A nanobody against a Tudor domain-containing protein

The surface covered by this nanobody lay on a Tudor domain-containing protein from Pseudomonadota. It was built mostly from strands and adjoining loops, with aliphatic side chains set among charged residues, serines and tryptophans. All structures and effects on binding were computed, not measured.

Target sequence: MKIWLVIGALLGGAATAQAQSPGDWVLARFKNGNYWFPGVLQSVSGDRLTIQYDDGDRETLPLSSVRPYNWTIGSRVECNFKGGGKWFPGKITSLGGTALAIDYDDGDKERTKTGLCRSR

Starting nanobody: ELQLVESGGGLVQAGGSLTVSCAASGRMSDIFVGGWSRQAPGKERELVAVIVGETLTAYADTVKGRFTISRDNAKNTLYLQMNSLKPEDTAMYYCAAAEDSEDQPPYWGQGTQVTVSG

Computed backbone of the complex, before any changes:
């Protein structure tokens, strides 16, 4: 069970972002499908790259199955709404490390994680 | 079509150093992944170094700390600096490149021979 409560407007402390630098990330083609997920280059093995995805999955991929990580505010992505397994399109409204906010096309909003989102 | 041409191979004594180069005939800026593979006689080709984007690198365990991959987009060239060479590094060395397009297979060069004696 994962319940993410909206952080209240408690001001007065410095926020410390856990640094997962987007400059170290790529988008990788999961299982040779139609969607690309953020992850990091972990190692090389045989003639392939090993990618550690933001959601915890790992995969070995050919050299051609990685792209620049280019998500920014305003980018269109699909996210797994509330982690429930259904993916819905929207626009990114904030990014910080793995934290991501999305305005869905249907009007819903969510604070979620990069590992629960994908792009074409 | 991107063409890759390796150069700089040769005979070198164990413990020595050598730099191999890979000249690209097209736009190096279109290359997201650059890499070097090697194939020794009777062995399968293995990836020894990759550079992803401008700065992210990974190396096979057998060459970590001895080999350094780099790229120079202005010269359309990938480099592999090889230090502390061992006889087991003897192989044909191949340059590889992949664009950021999912529809293009990786490009490969013809190879340059590196022979480490002693």

Residues were numbered sequentially along each chain, not by an antibody scheme. In the starting model, binder F32 lay against target V26, V66, R67 and P68, and binder V33 against target L63. The binder's framework residue L47 formed a backbone hydrogen bond with target G46, while CDR2 and CDR3 supplied further contacts. Each mutation below was made in the binder, and each mutant was compared with the reference, the best design up to that point.

V50I brought a large loss in predicted binding. V50, in CDR2, had rested against target V44 and L49, and the isoleucine mutant could not be placed reliably on the target. Since both residues are hydrophobic and branched, the extra carbon may have exceeded the available space.

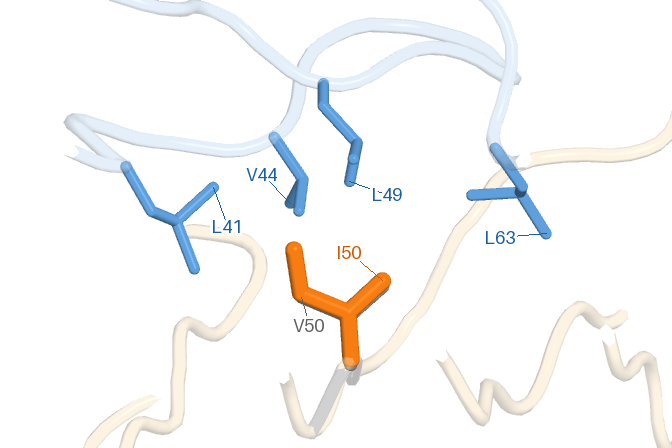
V50I overlaid on the reference pose near target L41, V44, L49 and L63, with the old side chain gray, the new one orange and target residues blue. Each close-up shows one of several predicted models, with close polar atoms joined by dashes; only those that persist from model to model count as bonds in the text.

With L56Q and Y59R, both in CDR2, the binder was predicted to rank alongside the reference. Glutamine lay against target D24 as leucine had, and position 59 only grazed target V44 with either side chain. Both positions appeared to accept these polar residues, but the pair was not kept.

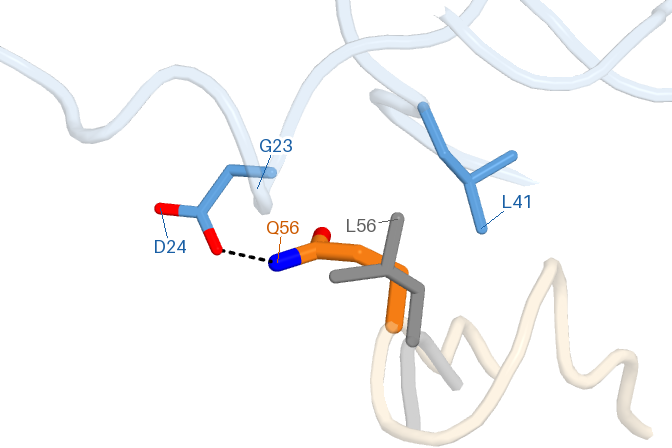
L56Q beside target G23, D24 and L41.

In the modelled complex, the mutant with V50H and Q104N bound far less favorably than the reference. No dependable pose remained. Histidine may have been too bulky and polar for target V44 and L49, although the shortening of CDR3 residue Q104, which had brushed target S64, could also have contributed.

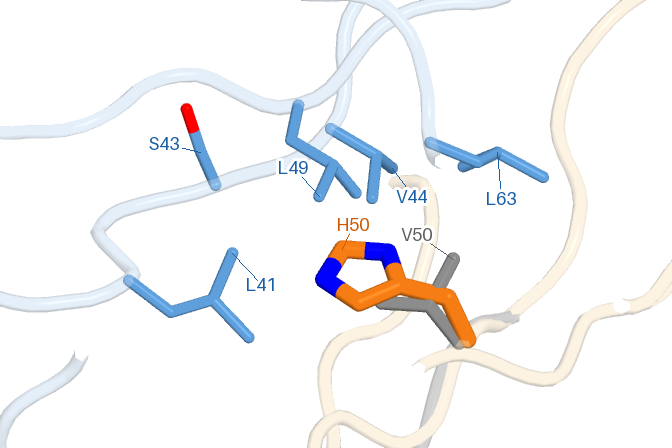
V50H overlaid on the reference pose near target L41, V44, L49 and L63.

Predicted affinity after P106Q was sharply reduced. The CDR3 proline had sat against target S64, and the mutant had no clear binding mode. Proline restricts the backbone, so a flexible glutamine might have cost loop shape as well as local packing.

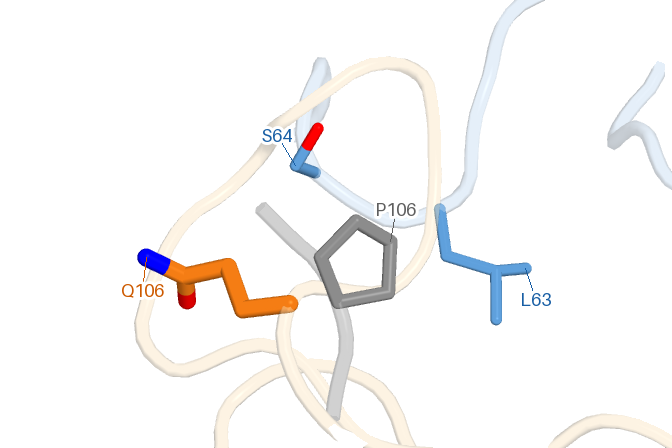
P106Q overlaid on the reference pose beside target L63 and S64.

With L56F and A58G, the computed association deteriorated greatly. In CDR2, L56 had contacted target D24, and A58 target L41 and S43, but the mutant's placement was uncertain. Either an awkward aromatic ring or the lost methyl group and looser backbone of glycine could have been responsible.

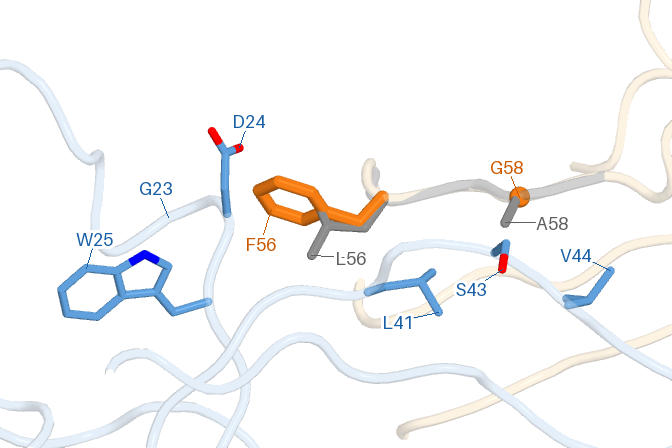
L56F and A58G overlaid on the reference pose near target D24, W25, L41 and S43.

For E102L, the model gave severely impaired binding and no trustworthy pose. E102 in CDR3 had formed a salt bridge with target R67, and had both leaned on and hydrogen-bonded to target W36. Leucine could supply neither polar interaction, which probably explained the loss.

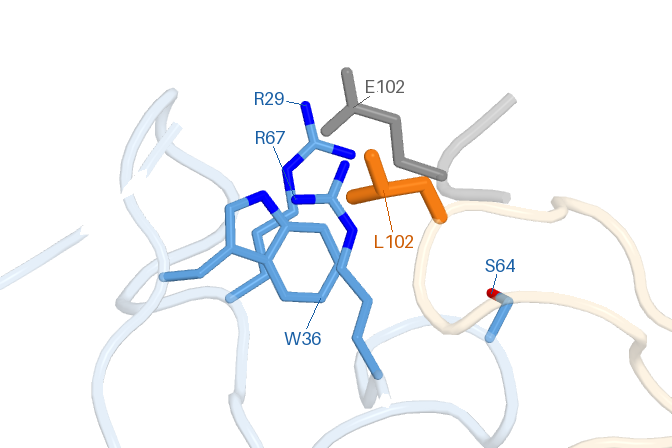
E102L overlaid on the reference pose among target R29, W36, S64 and R67.

The predicted consequence of P106T was a large loss in complex formation. Proline's contact with target S64 gave way to an unresolved interface. Threonine is smaller than glutamine, so excess length alone was unlikely to account for the results at this position.

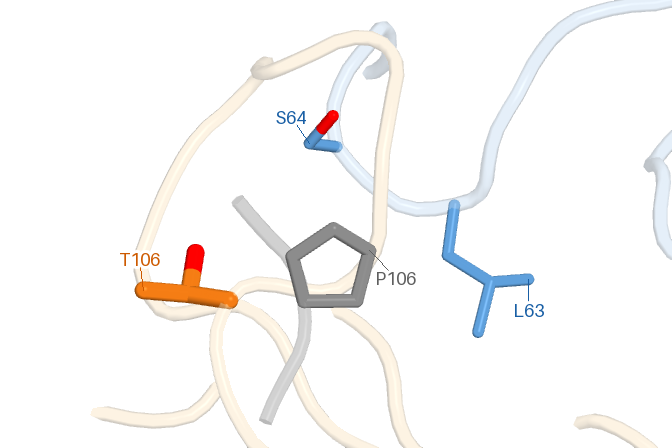
P106T overlaid on the reference pose beside target L63 and S64.

With V50T, the binder was expected to rank far below the reference, and it found no convincing position on the target. Threonine nearly matches valine in shape but replaces a methyl with a hydroxyl. This suggested that target V44 and L49 needed a nonpolar partner as well as one of suitable size.

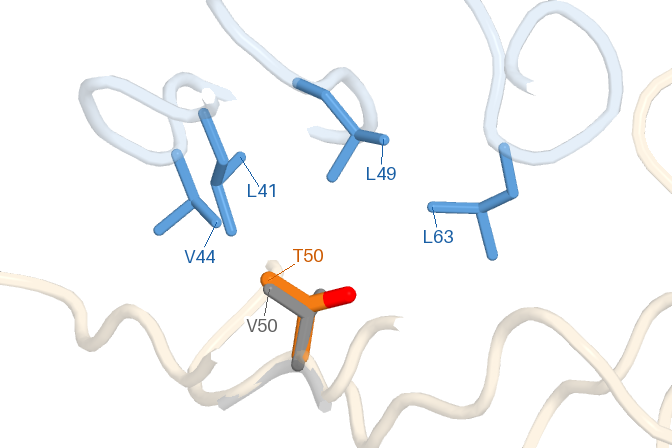
V50T overlaid on the reference pose near target L41, V44, L49 and L63.

In the calculations, the A58Q mutant bound about as favorably as the reference. Glutamine retained the contacts with target L41 and S43, reached V44 and hydrogen-bonded to the backbone of Q42. The cost of ordering and desolvating a longer side chain may have offset these additions, and the starting design remained the reference.

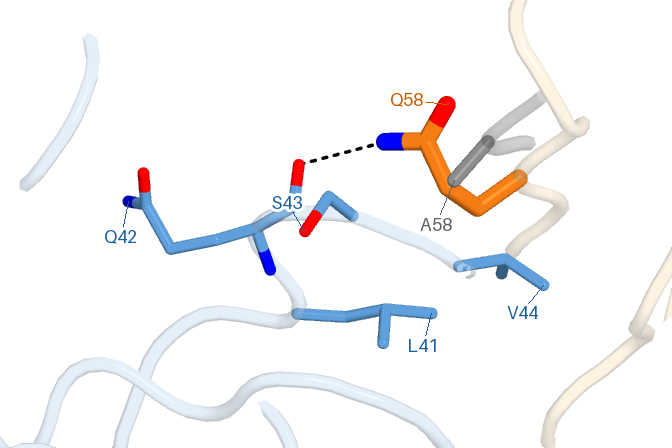
A58Q beside target L41, Q42, S43 and V44.

After S101N in CDR3, predicted affinity improved. Serine had only skimmed target S64, and asparagine made no persistent contact with the target, so the contacts did not explain the gain. This mutant became the reference.

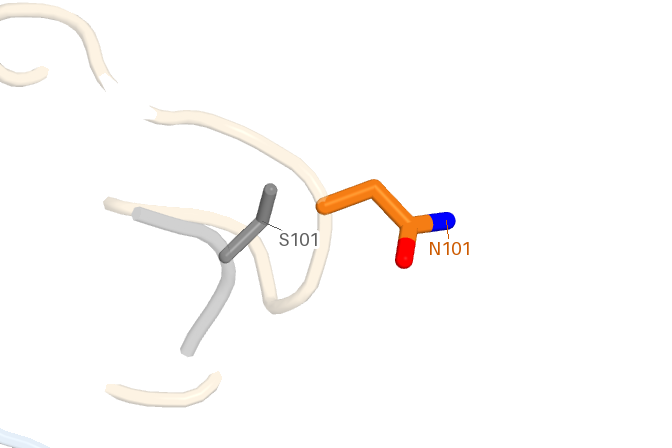
S101N, with no target residue close enough to be drawn.

With F32I in CDR1, the modelled association improved. Isoleucine lay against target R67 and P68, as phenylalanine had in the reference, while binder L47 lost its contact with target L63. The smaller branched side chain may have fitted the same patch more easily. F32I was carried forward with S101N.

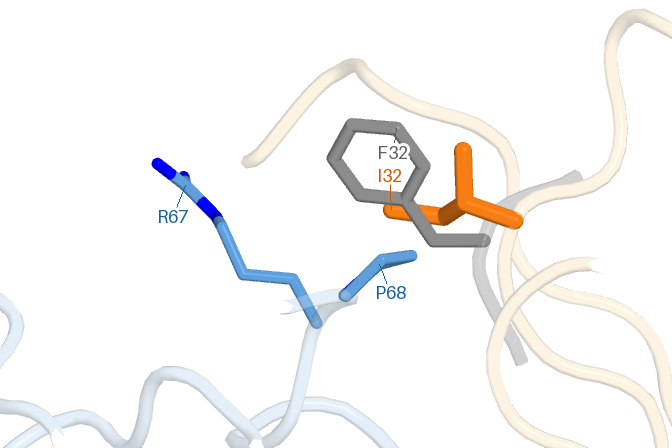
F32I against target R67 and P68.

The model returned greatly impaired binding for G53Q with P106R. Q53 in CDR2 met target P68, which glycine had scarcely reached, but R106 lost proline's contact with target S64 and found no lasting replacement. The pose shifted, separating binder V52 from target V66 and breaking the salt bridge that binder E102 made with target R29 in the reference. Neither mutation could be blamed alone.

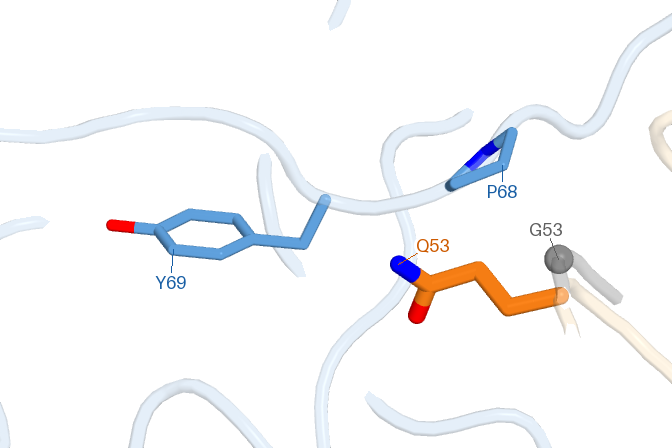
G53Q near target P68 and Y69.

V52M made no appreciable difference to predicted complex formation. This CDR2 valine had contacted target V26, V66 and P68, and methionine added R67. Other contacts were traded, with binder V33 gaining target R67, binder V50 losing target L63 and the E102 salt bridge to target R29 disappearing. Valine was retained.

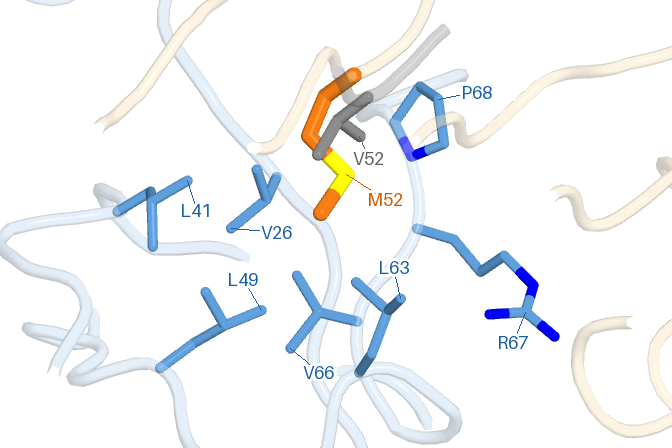
V52M among target V26, L41, V66, R67 and P68.

With P106L, the binder ranked level with the reference in predicted binding. Leucine lay against target L63 instead of S64. Binder D100 gained a salt bridge with target R67, and binder Q104 reached target W36 and hydrogen-bonded to the S64 backbone, while binder E102 lost its bridge to target R29. Proline was thus replaceable here, perhaps because leucine offered nonpolar packing of its own, but the reference stayed unchanged.

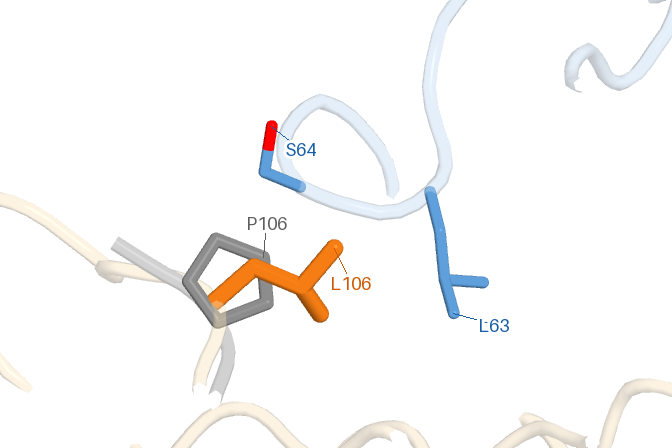
P106L beside target L63 and S64.

In the computed complex, the V52L mutant bound about as well as the reference and was not adopted. Leucine only lightly touched target V26, L41, V66 and P68, and the bridge from binder E102 to target R29 was again absent. Position 52 seemed to tolerate different hydrophobic shapes.

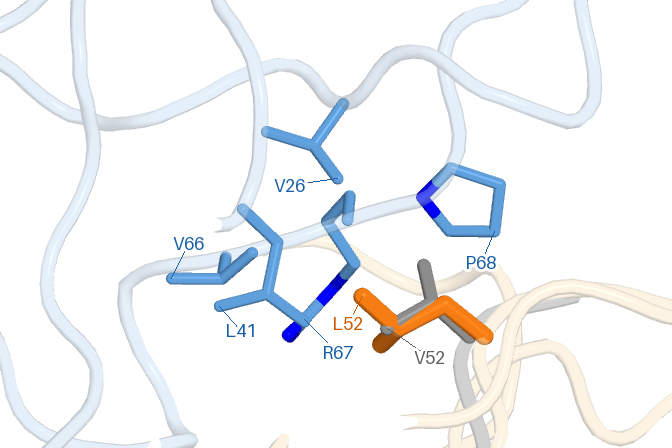
V52L near target V26, L41, V66, R67 and P68.

Expected affinity after N101S and P106A was greatly reduced, with no reliable pose. The first mutation undid an earlier gain at a residue lacking steady target contact, and the second removed the proline ring next to target S64. Alanine may have been too small to compensate, but the two effects were not separated.

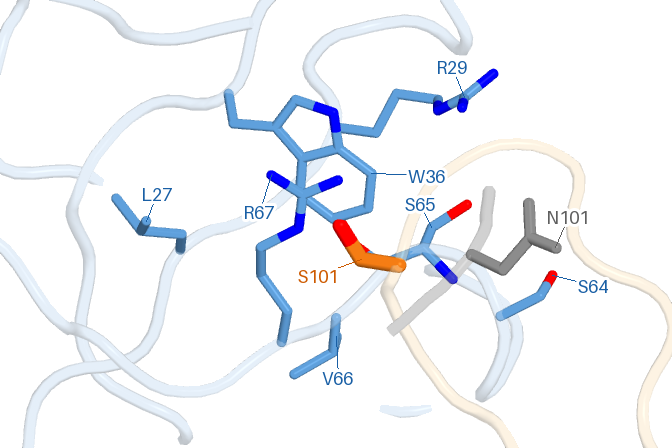
N101S overlaid on the reference pose near target R29, W36, S64 and R67.

With A96L and P106L in CDR3, the predicted association improved, and both were kept. L106 again moved the contact from target S64 to L63. Binder Q104 hydrogen-bonded to the backbone of target S64 and V66, while binder E102 lost its salt bridge with target R29. Because P106L alone had been neutral, A96L appeared to supply the gain, at least alongside L106. Position 96 barely reached target L63 before or after, so the effect may have come indirectly through loop shape.

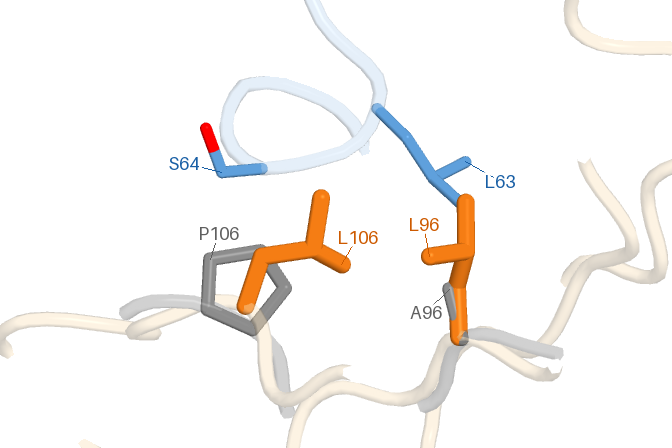
A96L and P106L near target L63 and S64.

The best design carried F32I, A96L, S101N and P106L, and its predicted binding ranked far above that of the start, with a confidently modelled interface.

Final nanobody: ELQLVESGGGLVQAGGSLTVSCAASGRMSDIIVGGWSRQAPGKERELVAVIVGETLTAYADTVKGRFTISRDNAKNTLYLQMNSLKPEDTAMYYCLAAEDNEDQPLYWGQGTQVTVSG

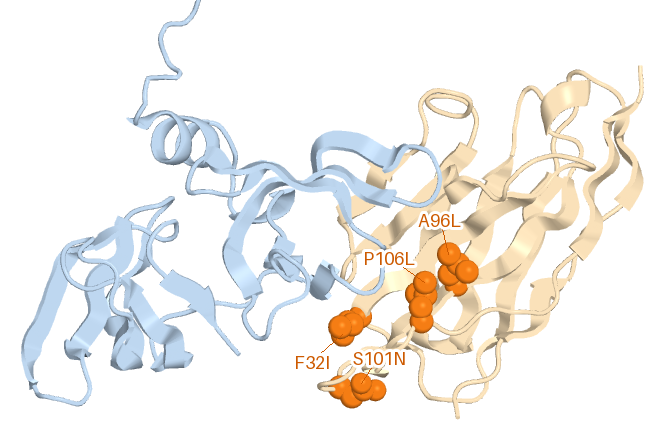
The whole final complex, with the target pale blue, the binder pale orange and the side chains changed by F32I, A96L, S101N and P106L as orange spheres.

Overall, the predictions favored an aliphatic binder face: I32 on target R67 and P68, V33 and L106 on target L63, V50 on target L49 and L63, and V52 across target V26, V66, R67 and P68. Binder L47 added packing and a backbone hydrogen bond to target G46. Polar CDR3 residues completed the interface, with D100 pairing with target R67, E102 making a backbone hydrogen bond with target R29, and Q104 bonding to the backbone of target S64 and V66. Binder N101 and, alongside L106, L96 were favored despite little direct contact. Position 52 accepted other hydrophobic residues, and positions 56, 58 and 59 accepted polar ones, without benefit. The predictions argued against a larger or more polar residue at 50, leucine in place of E102, and glutamine or threonine at 106. Arginine or alanine at 106, G53Q, Q104N, L56F and A58G also warranted caution, although each was seen only in combination.